The target was a universal stress family protein from Acidithiobacillus, or possibly one domain of it, and the binder was a nanobody, numbered here sequentially along its chain.

Target sequence: MFNQILLAADGSDASAAAVATAIGLAREQRAQLLVVHVVDVYAMYFATPESIDFLVAAGEGILKAVQDQALQSGVVAHTKLLQSDVGGRHISELIIDESNAWPADLVIIGSHGRRGLNHFLIGSVAEGVCQRARTPVLLSR

Starting nanobody: QVQLQESGGGLVQAGGSLRLSCAASGNISSFNYMGWYRQAPGKEREFVAAIANTGLTGYADSVKGRFTISRDNAKNTVYLQMNSLKPEDTAVYYCASSGGDYWGQGTQVTVSS

Backbone model:
């Protein structure tokens, strides 16, 4: 049914369910899995090269952890680190651009973002992905 | 809503040490990382150190080897151990959550020569 699944991961406890679901589905469907993480430099006030290096290293760690988890379930996951640009493109736009370029036939994300401050059922990244996606979107709780 | 409160600042002679604490009213593991920043008089606020939920740490070049960030999730507290302090470390030190949504009030560190 699905052949190319894109998972957006942010390393939060809220995204752990999305990670597990994406790995399980990729195994069941024998699909390719691409795991992306967005480094949002605008979330770090007073950005410096050192603070950006920290964010990149943290993001690479998130991707590696998901890739290792996938491998334990027999799934070879590809990973890609995405970085917000000076133009201030939204996290959801970066995810959608990647889903169109790979291309994905399914996008999986957590229902809440890494900021953890959204009291609504659906976070702003998830909302933006749903509004812009040209594929099915699976929101994991 | 999370409240952050710094403590442990003070006056210290060059070469001395201080340990800053940042107590949180909420669960700090709900943030992807916590950080320390500082602002000297007449200067912009600058990054000092950060620690991710995974335990990964990062430091400004000016403090590498002298400062150590750590956390204790059971106490909802982030620490900054500052060793080999220099007069140029004089600043107000702020604790902040990832994304910059929550900041402490700051604690003054003054290093005398």
């Amino acid at each position: 049914m699905f052949n190319q699944i894109l998972l957006a991961a942010d390393g939060s406890d809220a995204s752990a369910a999305a990670v597990a679901t994406a790995i399980g589905l990729a195994r069941e469907q024998r699909a390719q899995l691409l795991v992306v993480h967005v480094v949002d430099v605008y979330a770090m006030y007073f950005a410096t090269p050192e603070s950006i290096d920290f964010l990149v290293a943290a993001g690479e760690g998130i991707l590696k952890a998901v890739q290792d988890q996938a491998l334990q379930s027999g799934v070879v996951a590809h990973t890609k680190l995405l970085q917000s640009d000076v133009g201030g493109r939204h996290i959801s736009e970066l995810i959608i651009d990647e889903s169109n370029a790979w291309p994905a036939d399914l996008v999986i994300i957590g229902s809440h973002g890494r900021r953890g401050l959204n009291h609504f059922l659906i976070g702003s990244v998830a909302e933006g992905v749903c509004q812009r996606a040209r594929t099915p979107v699976l929101l994991s709780r | 809503q999370v409240q952050l409160q710094e403590s442990g600042g003070g006056l210290v002679q060059a070469g001395g040490s201080l340990r800053l604490s940042c107590a949180a009213s909420g669960n700090i593991s709900s943030f992807n990382y916590m950080g320390w920043y500082r602002q000297a008089p007449g200067k912009e606020r600058e990054f000092v150190a950060a620690i991710a939920n995974t335990g990964l740490t990062g430091y400004a070049d000016s403090v590498k080897g002298r400062f150590t960030i750590s956390r204790d999730n059971a106490k909802n507290t982030v620490y900054l151990q500052m060793n080999s302090l220099k007069p140029e470390d004089t600043a107000v030190y702020y604790c902040a959550s990832s994304g910059g949504d929550y900041w402490g009030q700051g604690t003054q560190v003054t290093v005398s020569s």

The site centered on a target helix bearing E50, S51, F54, L55, A57 and A58, beside a loop bearing M44, Y45 and F46. At the start, the binder's Y33, A50, A52 and L56 gathered around the target's F54, while its framework met that loop and the beginning of the helix. Every structure and change in binding described here was computed, not measured. Each step tried one or more swaps on the working design, the best sequence up to that point.

The first step was G58L, in the binder's CDR2, and predicted binding stayed about where it was. The glycine had only grazed the target's F54, whereas leucine packed against the target's E50, S51 and F54. The pose shifted too: the binder's F31 gained a backbone hydrogen bond to the target's G11, but contacts elsewhere, including those with the target's R114 and F46, were lost. Gains and losses may have cancelled, and the swap was dropped.

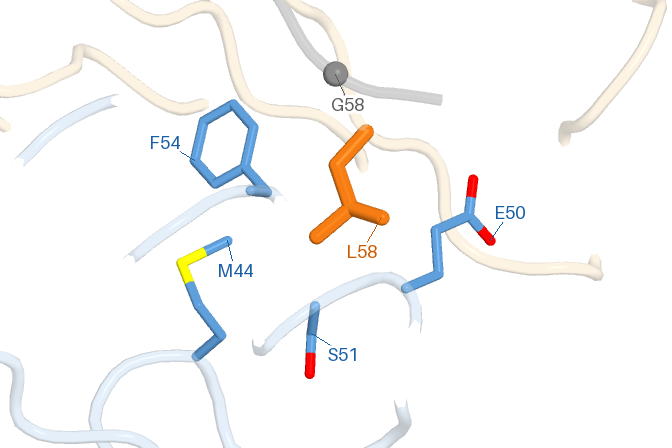
G58L, with the old side chain in gray, the new one in orange and the target's M44, E50, S51 and F54 in blue. Only one of the repeated predictions is pictured each time, with dashes for its possible hydrogen bonds; the description keeps to bonds found in a majority of the models.

For N32G, in CDR1, the computed direction of binding was essentially flat. Asparagine had rested against the target's R114, while glycine, with no side chain, merely brushed the target's D10. The R114 contact was apparently worth little, and the working design stayed the same.

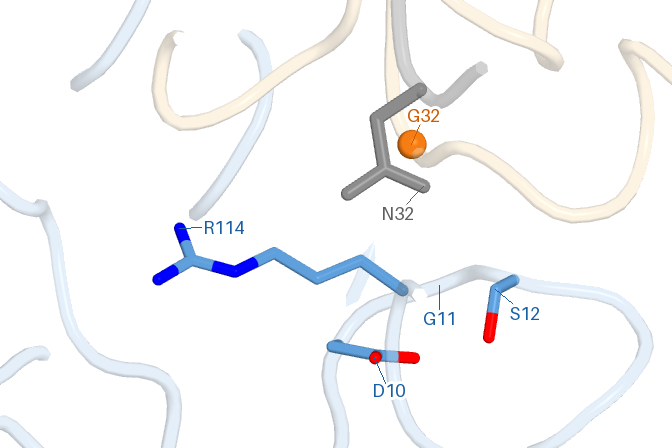
N32G with the target's D10, G11, S12 and R114.

Against the working design, A50L in CDR2 lowered predicted affinity sharply. The small alanine had sat against the target's F54, and with leucine the complex could no longer be modelled reliably. Leucine ordinarily suits an aromatic neighbor, so the likely problem was lack of room. Alanine stayed.

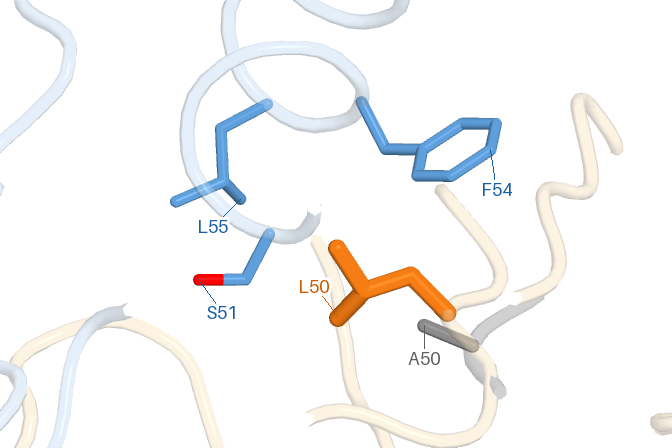
A50L with the target's S51, F54 and L55.

When it came to N32H + A50I, predicted binding got far worse. The binder's N32 had touched the target's R114 and its A50 the target's F54, but the variant had no dependable pose. Crowding by the branched isoleucine would fit the leucine result, although histidine's share could not be separated out. Neither swap was kept.

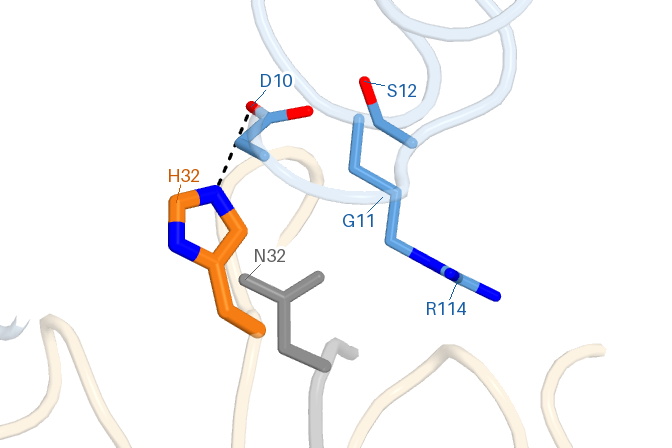
N32H with the target's D10, G11, S12 and R114.

With A50E + L56T, both in CDR2, the computed direction was steeply downward. Both original residues had packed on the target's F54, with L56 also covering the target's A57 and A58, and afterward no convincing binding mode emerged. Glutamate plausibly brought bulk and charge into a tight, nonpolar spot, while threonine offered less hydrophobic surface than leucine. Either could have contributed, and both were discarded.

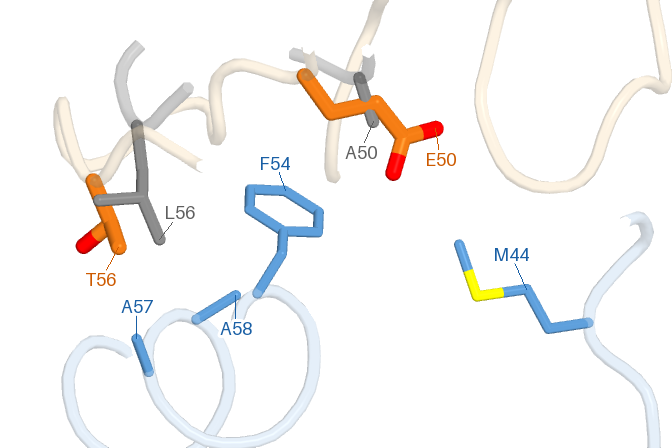
A50E + L56T with the target's M44, F54, A57 and A58.

Relative to the working design, N32M raised predicted affinity. Where asparagine had leaned on the target's R114, methionine reached the target's H37, on a strand, and A58 and I62, on the helix. A long, flexible, nonpolar side chain seemed well suited to this largely hydrophobic patch. Since glycine had changed little, the gain probably came from the new packing more than from removing asparagine. N32M entered the working design.

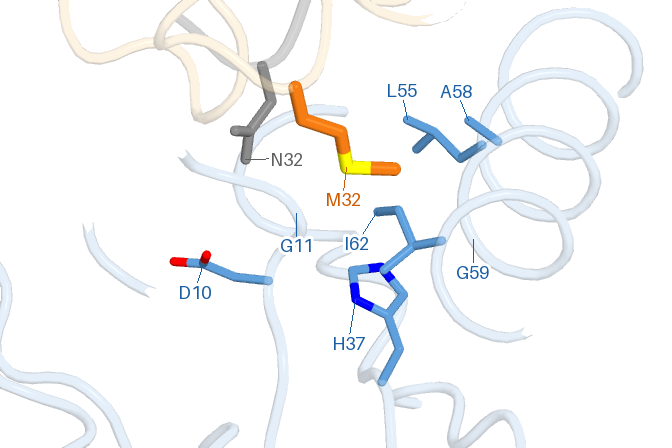
N32M with the target's D10, G11, H37, L55, A58, G59 and I62.

As for S30Y, in CDR1, predicted binding remained much the same. Serine had scarcely met the target's S12, and tyrosine lay against the target's A14, G116 and L117. The added contact brought no clear benefit, perhaps because it lay at the rim of the site, and serine was retained.

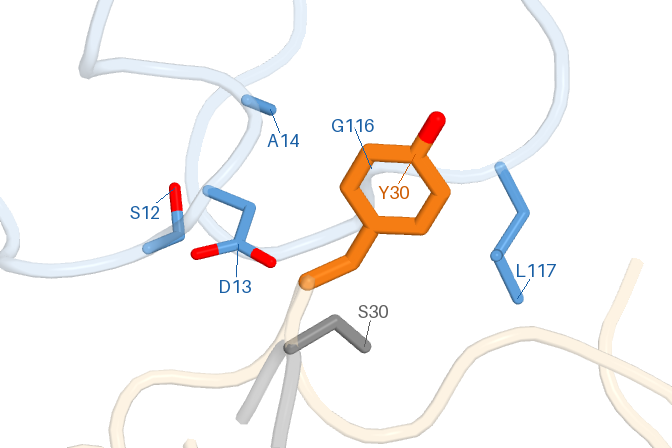
S30Y with the target's S12, D13, A14, G116 and L117.

For I51F, in CDR2, the computed trend in binding was downward. Both isoleucine and phenylalanine made only glancing contact with the target's F54, so the contacts did not explain the loss. This position usually faces a nanobody's core, where a ring might have disturbed the loop's support. The swap was set aside.

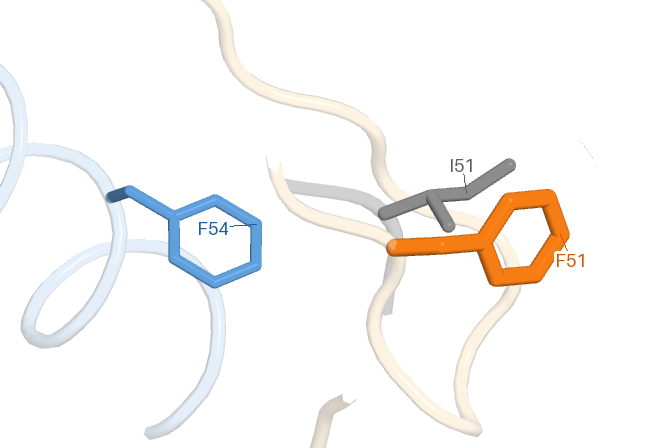
I51F with the target's F54.

Compared with the working design, Y33W in CDR1 kept predicted affinity near baseline. Tyrosine had packed on the target's F54 and L55, and tryptophan held both while adding the target's M44. Either aromatic ring appeared able to cover this hydrophobic surface, and with no clear advantage to the larger one, tyrosine stayed.

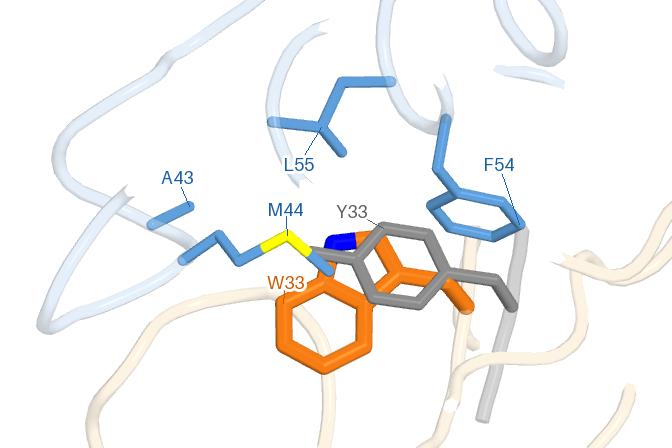
Y33W with the target's A43, M44, F54 and L55.

With A52F, in CDR2, predicted binding became much worse. Alanine had fitted against the target's F54, and phenylalanine left the binder without a credible placement. Two aromatic rings can stack favorably, but only given space, and this position seemed as cramped as the binder's position 50. The swap was rejected.

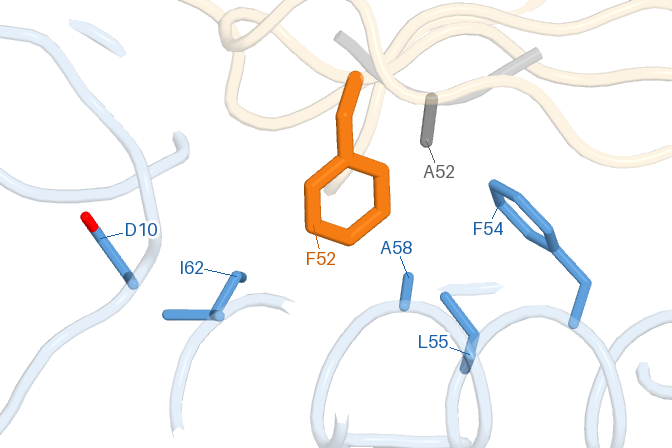
A52F with the target's D10, F54, L55, A58 and I62.

For G100K, in CDR3, computed binding moved downward. Glycine had skimmed the target's A43, and lysine found no lasting partner. The binder's Y37 gained contact with the target's M44, but its D61 lost packing and a backbone hydrogen bond with the target's E50, and its D101 lost a salt bridge to the target's R115. Replacing a flexible glycine may have reshaped the loop, or the positive charge may have been unwelcome near the target's arginines. Glycine stayed.

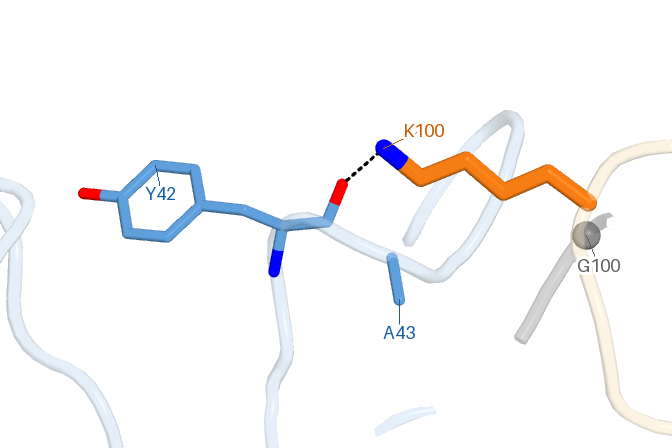
G100K with the target's Y42 and A43.

Set against the working design, Y33K greatly lowered predicted affinity. Tyrosine had covered the target's F54 and L55, and with lysine no trustworthy pose was found. Given that tryptophan had been tolerated, the position probably needed a broad, mostly nonpolar face, which a slender, charged side chain could not supply. Tyrosine was kept.

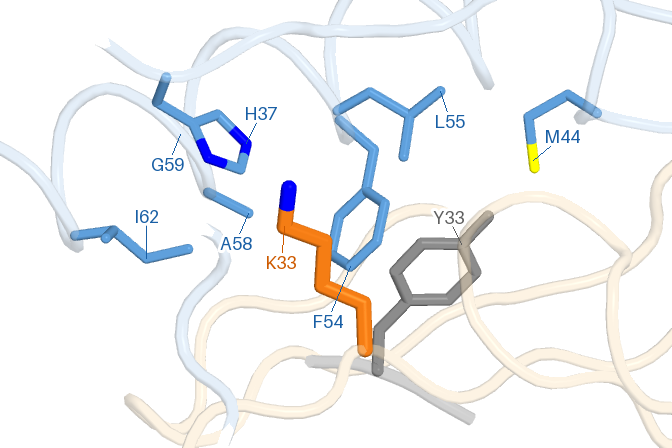
Y33K with the target's H37, M44, F54, L55, A58, G59 and I62.

When it came to N53T + L56I, both in CDR2, predicted binding got better. Threonine preserved asparagine's hydrogen bond to the backbone of the target's G11. Isoleucine stayed on the target's A57 and A58 but gave up its F54, and the binder's T54 gained packing on the target's I62. The binder's D61 hydrogen bond and D101 salt bridge were lost again, so losing them did not necessarily mean a setback. The two beta-branched residues may have reseated the loop, but neither could be credited alone. Both joined N32M in the working design.

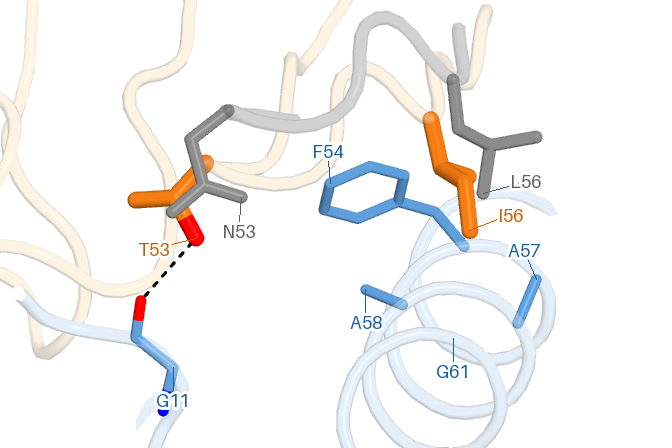
N53T + L56I with the target's G11, F54, A57, A58 and G61.

For the binder's T57A, also in CDR2, the computed direction was about level. Threonine and alanine each came only marginally into contact with the target's F54, suggesting that this side chain contributed little. The swap was not carried forward.

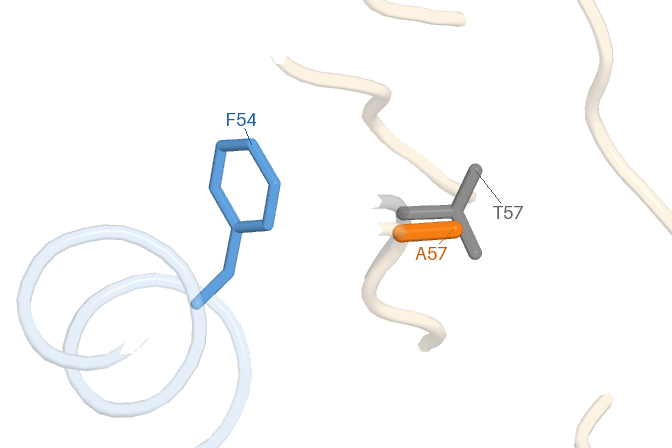
The binder's T57A with the target's F54.

With the working design as the baseline, G99M in CDR3 left predicted affinity roughly unchanged. A faint contact with the target's A43 gave way to an equally faint one with its R114. Methionine apparently found no hydrophobic patch to settle into here, and glycine remained.

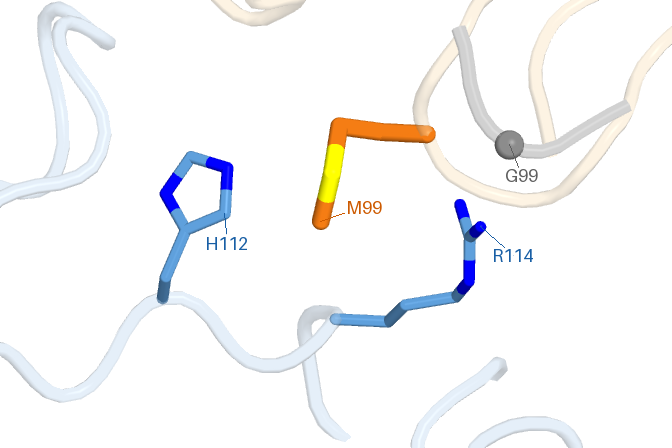
G99M, with the old binder laid onto the new pose, beside the target's H112 and R114.

With the binder's T54I, in CDR2, predicted binding improved. Threonine had packed on the target's I62 alone, whereas isoleucine spanned the target's A58, G61 and I62. Alanine and glycine leave a shallow stretch on a helix, which a larger nonpolar side chain could plausibly fill. The binder's S29 also gained packing on the target's D13, while its T53 lost the hydrogen bond to the target's G11, evidently an affordable loss. The swap was kept.

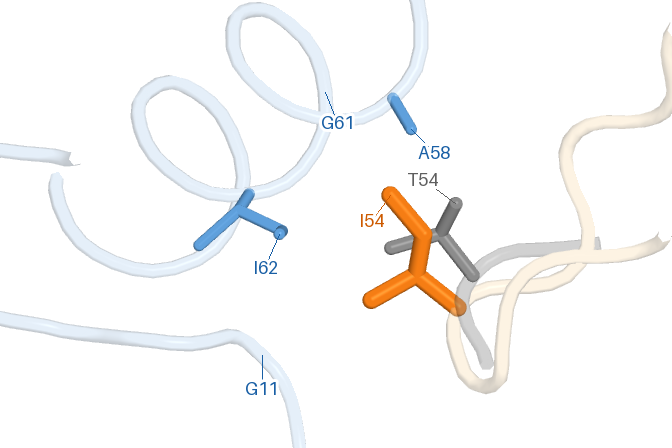
The binder's T54I with the target's G11, A58, G61 and I62.

The best design overall therefore carried N32M + N53T + T54I + L56I. It was predicted to bind far better than the starting nanobody, with a confidently modelled interface.

Final nanobody: QVQLQESGGGLVQAGGSLRLSCAASGNISSFMYMGWYRQAPGKEREFVAAIATIGITGYADSVKGRFTISRDNAKNTVYLQMNSLKPEDTAVYYCASSGGDYWGQGTQVTVSS

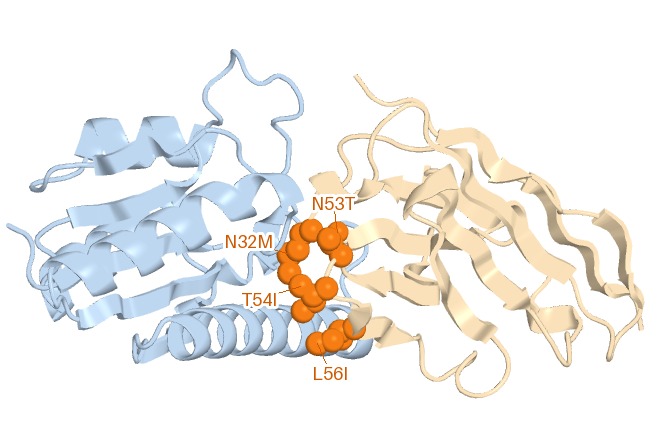
The whole final complex, with the target in pale blue, the binder in pale orange and the side chains that differ from the start as orange spheres.

Taken together, the predictions favored a close, hydrophobic fit along the target's helix. Around the target's F54, they favored alanines at binder positions 50 and 52 and an aromatic ring at 33, which also covered the target's M44 and L55. Further along, they favored nonpolar reach: methionine at binder position 32 against the target's H37 and I62, and isoleucine at 54 against the target's A58, G61 and I62. The binder's I56 finished against the target's F54, A57 and A58, though its benefit was seen only together with T53.

Around this center, the binder's Y37, R45 and W103 met the target's F46, with W103 also on its Y45, and the binder's F47 lay on the target's E50 and S51. The binder's S29 made a backbone hydrogen bond with the target's D13, its D101 again formed the salt bridge with the target's R115, and its D61 remained near the like-charged target E50. None of these binder residues was swapped, so their individual worth went untested.

The predictions argued most strongly against larger residues at binder positions 50 and 52 and lysine at 33, and also against phenylalanine at 51 and lysine at 100. Added bulk at binder positions 30, 58 and 99 brought no clear gain. What they favored was small side chains where the target's F54 pressed close, and larger nonpolar ones toward its A58 and I62.